Reading a minibinder interface on an Alistipes hydrolase

The target, a hydrolase from Alistipes or possibly one domain of it, has this sequence: MAVRNATIAVDFDGTVVTHAYPHIGMDAGAVPVLRELVRNDCRLILLTMRSGHLLDDAVRWFRERDIPLYAVNDNPTQHAWSSSPKVHADLYIDDSALGCPIRFMEGVSRAVADWQEIRRQLVRDGYLD

The starting design is an 89-residue minibinder: SPFLEEAKEAYRENKFKALWLIMRKMEEGSEEAVREAVRAGREILRNSKNPRKARDFREGFRFYARFYLRQTSNPRVREIIEELLRELS

Modelled complex:
């Protein structure tokens, strides 16, 4: 059975969308995979360097694509059991993380997270069916 | 109300489906729509039997309430949301 109720932290620029900060890049193939995780009752935390109106833009991007976020740059229940400033999650997906699969999309000069491979790993590790 | 019943049914299926419906209602932006969204979220929390599911819903509801508060300049809507956020704190 799939792992349910996991908390998954995901970066935005270079991970969910291609690098184009401060603008929003192209979808890296993340949308269907993130929707699957939500259907499995996973809590999605957007973990991003974006702030102010640029952060609002990213949150709106998820909303417009029907991907509910649990929190941004925070795990709201963490303070009940830890004072650590690290945002706790069971899994972190970030193109800058060592081991994150990356690829080059046509017409894009910087690598972005490889969501086909990420999906395979999520299935392998029991987060998805 | 029809929306309240829809949101309650969605919650039985999946906590985030209910949250999505409430978020979309709140985004309609009128005082009436926001009150309806807030009422639905309150009712779901009042009647939820599963503490973990209710907590997850509550945190998402708080997140979107805060998000929408930053987006609206309507003083009546802001008052409704600020009251909700105090209640959820």
């Amino acid at each position: 059975m799939a792992v349910r109720n996991a908390t998954i932290a995901v970066d935005f620029d270079g991970t969910v969308v291609t690098h184009a900060y401060p603008h929003i890049g192209m979808d890296a193939g993340a949308v269907p995979v993130l929707r699957e995780l939500v259907r499995n009752d996973c809590r999605l935390i957007l973990l991003t360097m974006r702030s102010g109106h640029l952060l609002d833009d990213a949150v709106r991007w998820f909303r417009e694509r029907d991907i509910p976020l649990y929190a941004v740059n925070d795990n709201p229940t963490q303070h009940a059991w830890s004072s650590s400033p690290k945002v706790h999650a069971d899994l972190y997906i970030d193109d800058s993380a060592l081991g994150c699969p990356i690829r080059f999309m046509e017409g894009v000069s910087r690598a972005v997270a490889d969501w086909q491979e990420i999906r395979r790993q999520l299935v392998r590790d029991g987060y998805l069916d | 109300s029809p929306f309240l019943e829809e949101a309650k049914e969605a919650y039985r299926e999946n906590k985030f489906k209910a949250l999505w419906l409430i978020m979309r209602k709140m985004e309609e932006g009128s005082e009436e729509a926001v009150r309806e969204a807030v009422r639905a979220g309150r009712e779901i929390l009042r009647n939820s039997k599963n503490p973990r599911k209710a907590r997850d819903f509550r945190e998402g509801f708080r997140f979107y309430a805060r998000f929408y508060l930053r987006q609206t300049s309507n003083p009546r809507v802001r008052e409704i949301i600020e009251e909700l956020l105090r209640e959820l704190s």

The site centres on the target's loop residues D66 to V72, flanked by a helix bearing V59 and R63, a strand bearing R43, and nearby D41 and P76. All structures and binding outcomes here come from computation, not from experiment. Each variant makes one change to the binder and is compared with the current lead, the best design so far. That is initially the starting design, which has no reliably modelled position on the target.

Problem: What happens when W20K replaces a large aromatic side chain with a flexible cation in the binder's second helix?

Solution: The variant underperforms in silico. Neither version docks convincingly, so contacts cannot explain the difference. W20 stays.

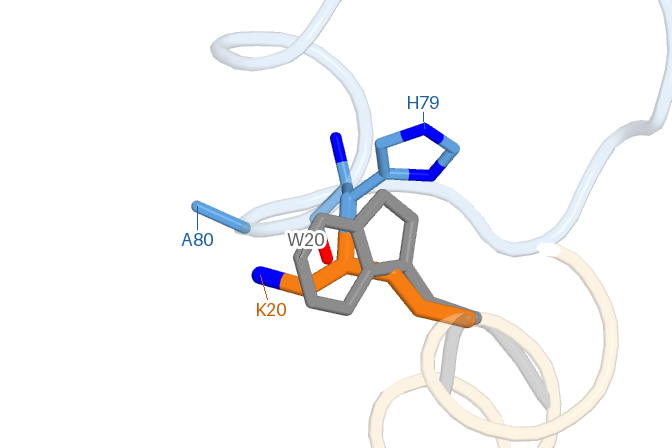
W20K near target H79 and A80, with the old binder laid onto the new pose; close-ups show the old side chain in gray, the new in orange and target residues in blue. Throughout, dashed lines are the polar contacts of just the one model drawn; the text goes by what most predictions agree on, which may be fewer bonds.

Problem: How does E59N, which trades an acid for a shorter, neutral amide in the fourth helix, fare?

Solution: It outperforms the start by a wide margin in silico and becomes the current lead. A well-defined pose appears, with N59 hydrogen bonding to target Y70 and resting against Y70 and P76. A compact polar group plausibly suits these rings better than a longer, charged one.

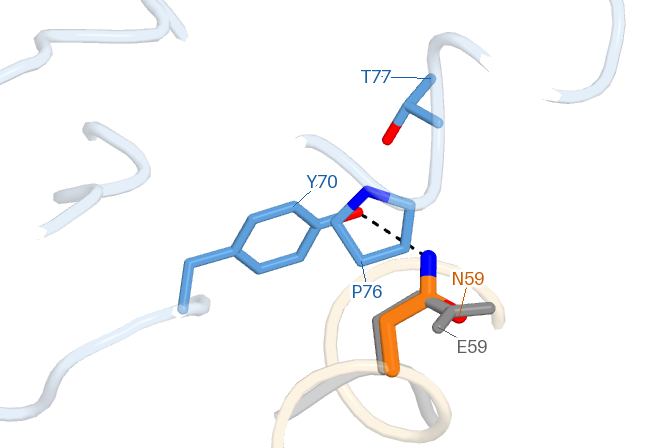
E59N beside target Y70, P76 and T77.

Problem: One turn earlier in that helix, what does D56L do?

Solution: This variant badly underperforms in silico. Binder D56 lies against target R43 and Y70, forming a salt bridge with R43. Leucine is similarly shaped but uncharged, and the model no longer settles on a pose, which suggests that the charge pair helps locate the binder.

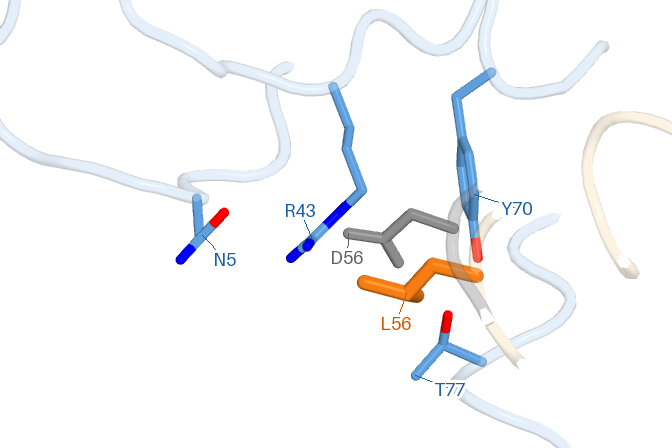
D56L with target N5, R43, Y70 and T77.

Problem: And D56M, with a longer, more flexible side chain?

Solution: Methionine also underperforms heavily in silico. The placement again becomes uncertain. Flexibility apparently cannot replace a negative partner for target R43, so the current lead keeps its aspartate.

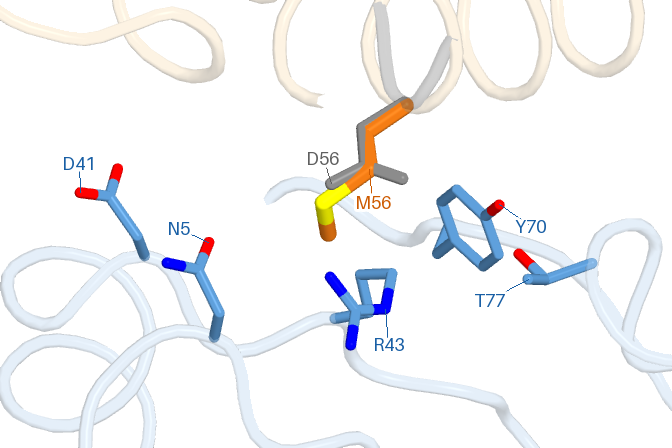
D56M laid onto the earlier design's pose, near target N5, D41, R43, Y70 and T77.

Problem: What follows from F16W, which enlarges an aromatic ring in the second helix?

Solution: The variant is about level with the current lead in silico. Tryptophan covers the same target residues as phenylalanine, V38, D41, R43, P68 and Y70, and adds hydrogen bonds to the backbone of D41 and C42. Losses elsewhere may offset this, including the salt bridges from binder K15 to target D41 and binder R24 to target D66. F16 is retained.

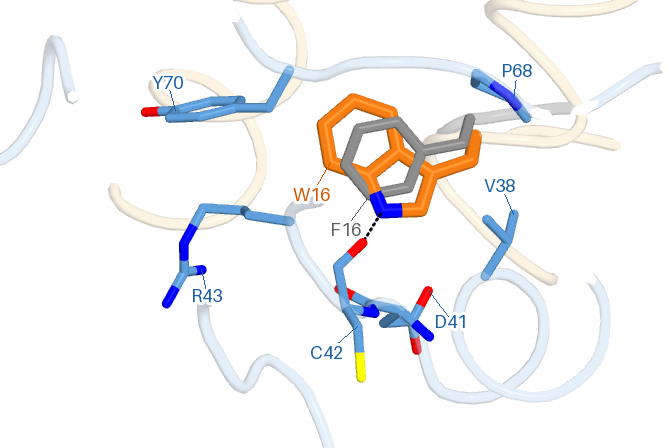
F16W among target V38, D41, C42, R43, P68 and Y70.

Problem: How does a branched hydrocarbon fare at position 59, in N59I?

Solution: In silico, it underperforms by a large margin. Isoleucine still touches target Y70 and P76 but cannot make asparagine's hydrogen bond to Y70. Binder D56 picks up a hydrogen bond to that tyrosine, while binder R24 loses its salt bridge to target D66. Packing alone seems insufficient here.

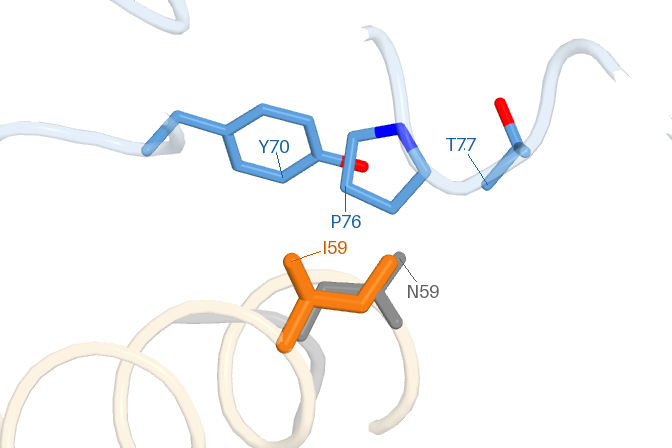
N59I beside target Y70, P76 and T77.

Problem: What is the effect of R62K, an exchange of positive side chains in the fourth helix?

Solution: The two designs perform alike in silico. Binder R62 only grazes target P76, and lysine makes no lasting contact, as might be expected at the edge of an interface. Added packing by binder W20 on target P68 and binder F63 on target L69 brings no clear benefit, and R62 remains.

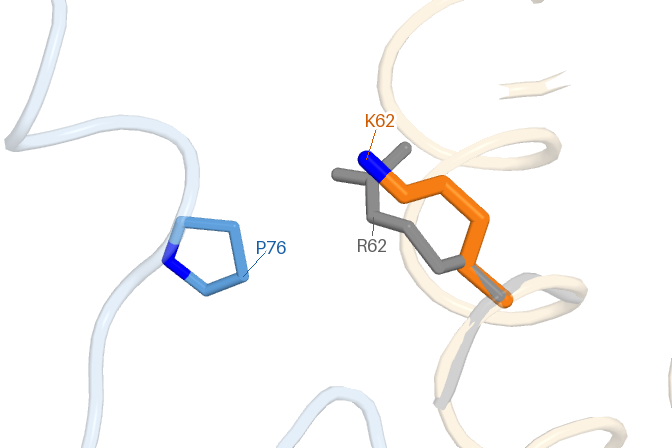
R62K near target P76.

Problem: What does D56Y, introducing a ring with a hydroxyl, do to the design?

Solution: It underperforms severely in silico. Tyrosine lies against target R43 and Y70 and reaches T77, but the salt bridge is gone. Binder N14 and F16 also lose contact with target D41, as does binder K15 with target N5. With leucine and methionine, this points to charge mattering more than bulk at position 56.

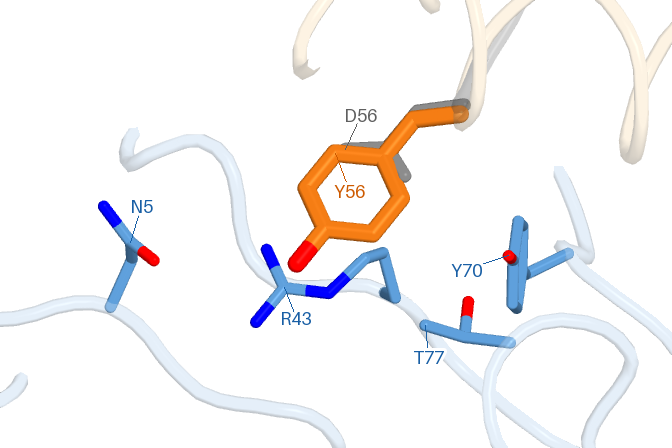
D56Y with target N5, R43, Y70 and T77.

Problem: How does N59L, whose side chain branches where asparagine's does, compare?

Solution: Leucine underperforms in silico, though less drastically than isoleucine. It too preserves packing on target Y70 and P76 while giving up the hydrogen bond, and binder Q71 loses its bond to target D56. The more asparagine-like shape may soften the cost, but N59 stays.

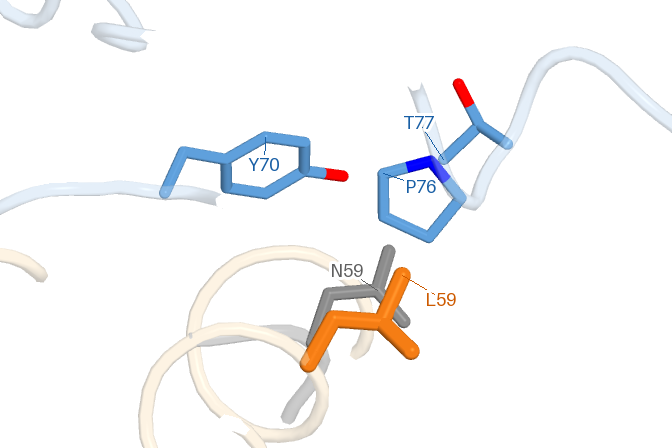
N59L beside target Y70, P76 and T77.

Problem: Farther along the fourth helix, what comes of shortening an amide with Q71N?

Solution: The result is essentially a tie in silico. Binder Q71 hydrogen bonds to target D56 and R60, whereas asparagine reaches only R60. The bond to target D56 therefore looks dispensable. The current lead keeps glutamine.

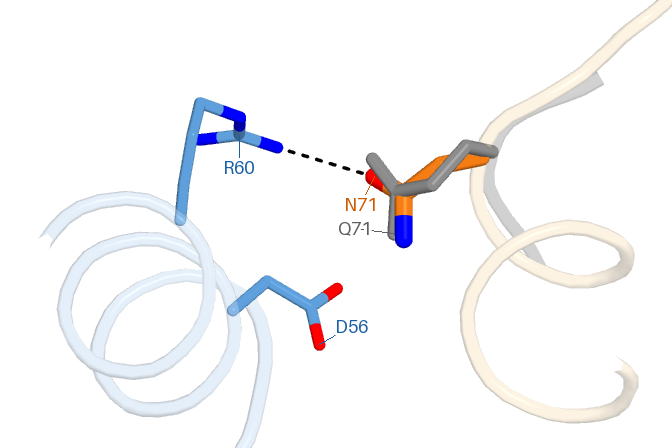
Q71N with target D56 and R60.

Problem: What happens when Y64L puts an aliphatic side chain in place of a fourth-helix tyrosine?

Solution: The variant underperforms dramatically in silico. Binder Y64 sits against target L69 and hydrogen bonds to its backbone. Leucine has neither the ring nor the hydroxyl, and no dependable pose remains. This change alone cannot tell us which feature matters.

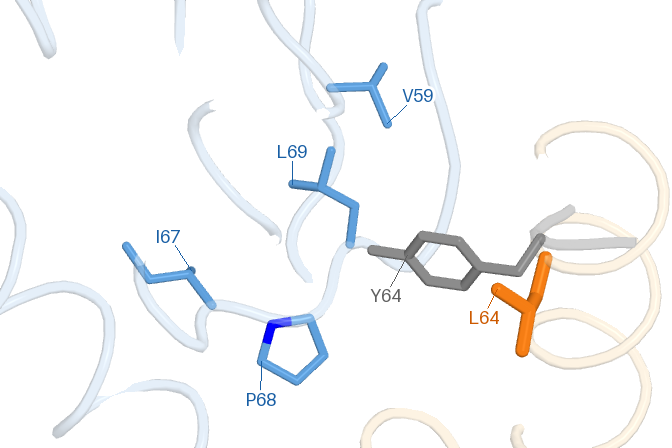
Y64L laid onto the earlier design's pose, near target V59, I67, P68 and L69.

Problem: What about Y64R, with a long side chain that can donate hydrogen bonds?

Solution: Arginine, too, underperforms greatly in silico. Although it could in principle bond to the backbone of target L69, the docking becomes uncertain. A charge is probably unwelcome among target V59, I67 and L69, which are all nonpolar. Y64 is kept.

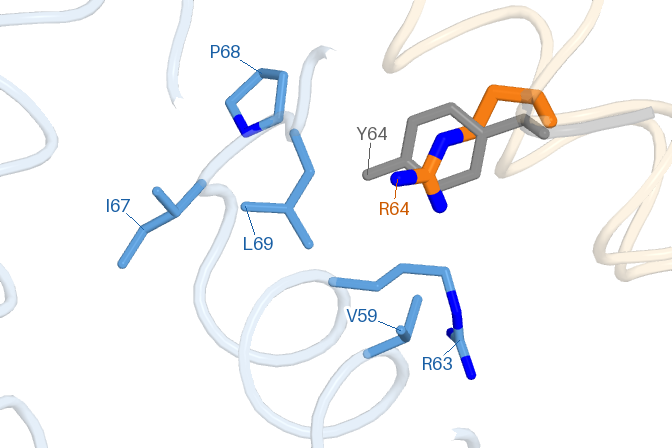
Y64R laid onto the earlier design's pose, near target V59, R63, I67, P68 and L69.

Problem: One helical turn on, how does the aromatic-to-amide change F67Q fare?

Solution: It strongly underperforms the current lead in silico. Binder F67 presses against target D56 and V59, which glutamine merely brushes. Distant contacts from binder N14 and F16 to target D41 disappear as well, suggesting that the ring helps seat the whole binder.

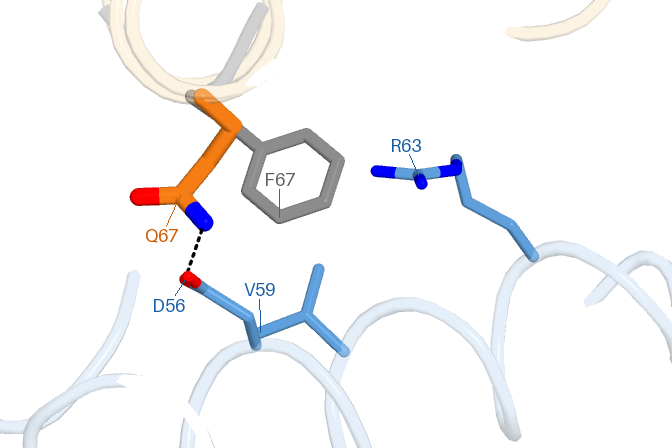
F67Q near target D56, V59 and R63.

Problem: Back in the second helix, what does F16M do by swapping a ring for a flexible chain?

Solution: The variant underperforms in silico. Methionine keeps packing on target P68 and Y70 but not on V38, D41 or R43. New hydrogen bonds to target D41 from the binder backbone at positions 15 and 16 do not make up for it. Since tryptophan is tolerated, this patch seems to prefer a broad aromatic face.

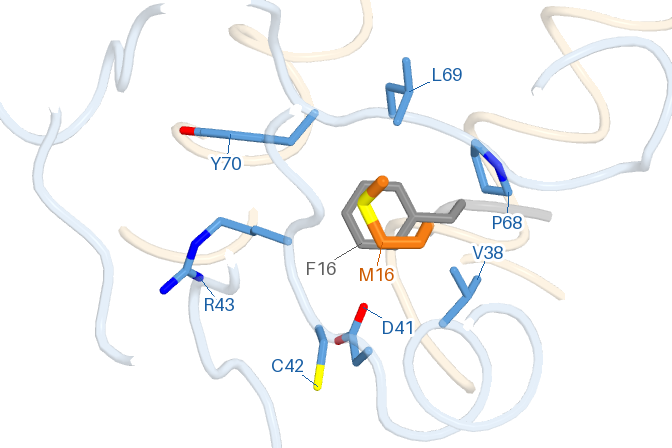
F16M among target V38, D41, C42, R43, P68, L69 and Y70.

Problem: What is the outcome of F63L, a smaller hydrophobic residue in the fourth helix?

Solution: Leucine underperforms phenylalanine in silico. Both touch target A71 and V72, but leucine exchanges contact with V59 for L69. The hydrogen bond from binder N14 to target D41 and the salt bridge from binder R24 to target D66 also drop out. The larger ring may span this surface better, and it stays.

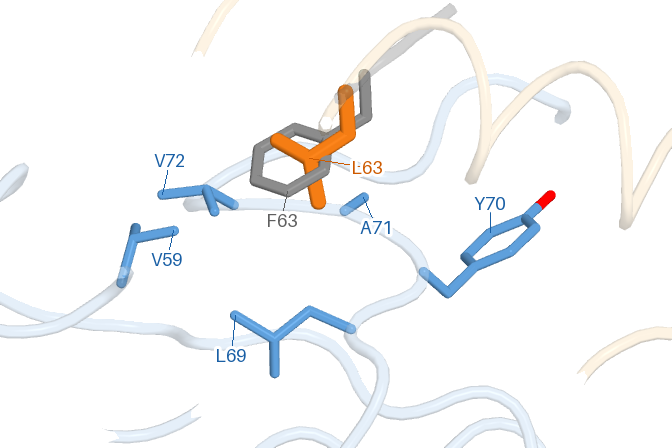
F63L with target V59, L69, Y70, A71 and V72.

Problem: How does F67V, small and nonpolar, perform?

Solution: In silico it underperforms by a long way. Valine retains contact with target V59 but not target D56. Neighbouring binder residues lose packing too, F63 on target V59 and Y64 on target L69. Taken with glutamine, this implies that position 67 needs size as well as hydrophobicity.

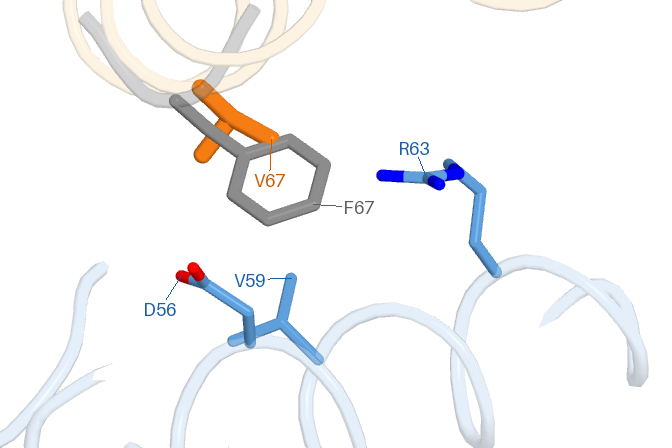
F67V near target D56, V59 and R63.

Problem: What happens when Y64F removes only the hydroxyl?

Solution: The variant greatly outperforms the current lead in silico and replaces it. The hydrogen bond to the backbone of target L69 is gone, but the ring now contacts Y70, A71 and V72 as well as L69. Binder W20 gains packing on target F62, R63 and I67 while losing a hydrogen bond to D66. The hydroxyl may have held the ring away from a snugger fit. Given the leucine and arginine results, the aromatic ring appears to be the valuable part.

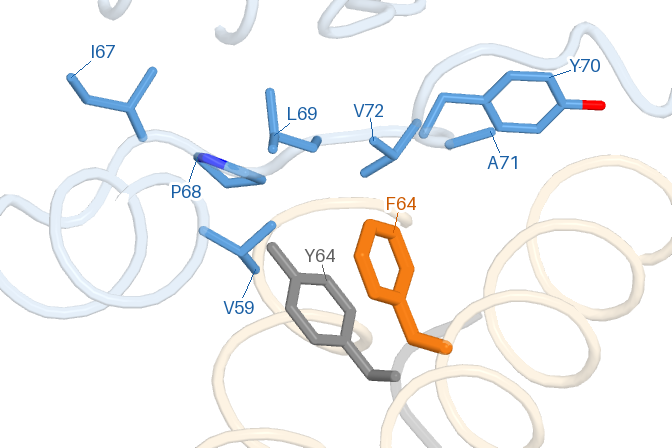
Y64F with target V59, I67, P68, L69, Y70, A71 and V72.

Problem: With F64 in place, what does the smaller side chain of W20L do?

Solution: It roughly matches the current lead in silico. Tryptophan spreads across target F62, R63 and D66 through L69, whereas leucine touches only D66. New hydrogen bonds from binder N14 to the target R39 backbone, and from binder K15 to target N5 and the D41 backbone, may compensate, but the contacts do not fully explain the tie. W20 is retained.

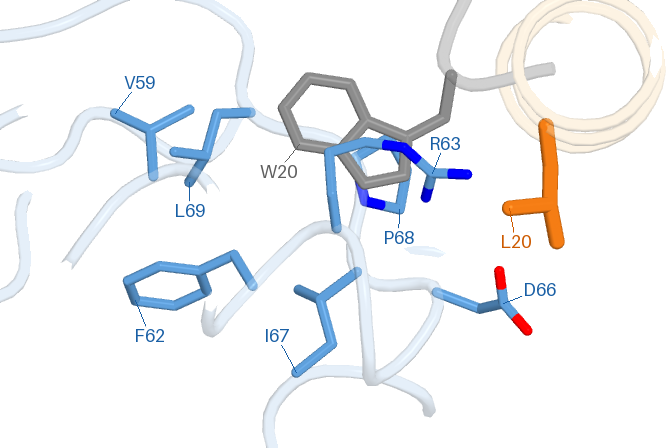
W20L with target V59, F62, R63, D66, I67, P68 and L69.

The best design overall carries E59N and Y64F. It far outperforms the start in silico and has a confidently predicted interface.

Its sequence is: SPFLEEAKEAYRENKFKALWLIMRKMEEGSEEAVREAVRAGREILRNSKNPRKARDFRNGFRFFARFYLRQTSNPRVREIIEELLRELS

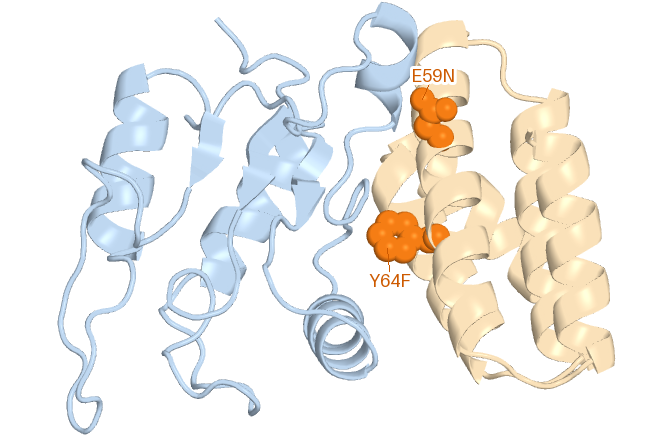
The whole final complex, with the target in pale blue, the binder in pale orange and the side chains that differ from the start as orange spheres.

For this target, the predictions favor a fourth helix that combines specific polar contacts with an aromatic face. Binder position 56 does best with aspartate opposite target R43, and position 59 with asparagine bonded to target Y70. Phenylalanine is preferred at 63, against target A71, V72 and D74; at 64, along target L69 through V72; and at 67, against target L55 and V59.

In the second helix, the predictions favor an aromatic residue at position 16, over target R43, P68 and Y70. Binder R24 and E27 form modelled salt bridges with target D66 and R63, though neither is tested directly. There is more latitude at binder positions 62 and 71, which accept conservative changes, and at 20, which accepts leucine despite its reduced contact.

The predictions argue against neutral replacements at 56, glutamate or purely hydrophobic side chains at 59, nonaromatic residues at 16, 63, 64 and 67, and a hydroxyl on the ring at 64.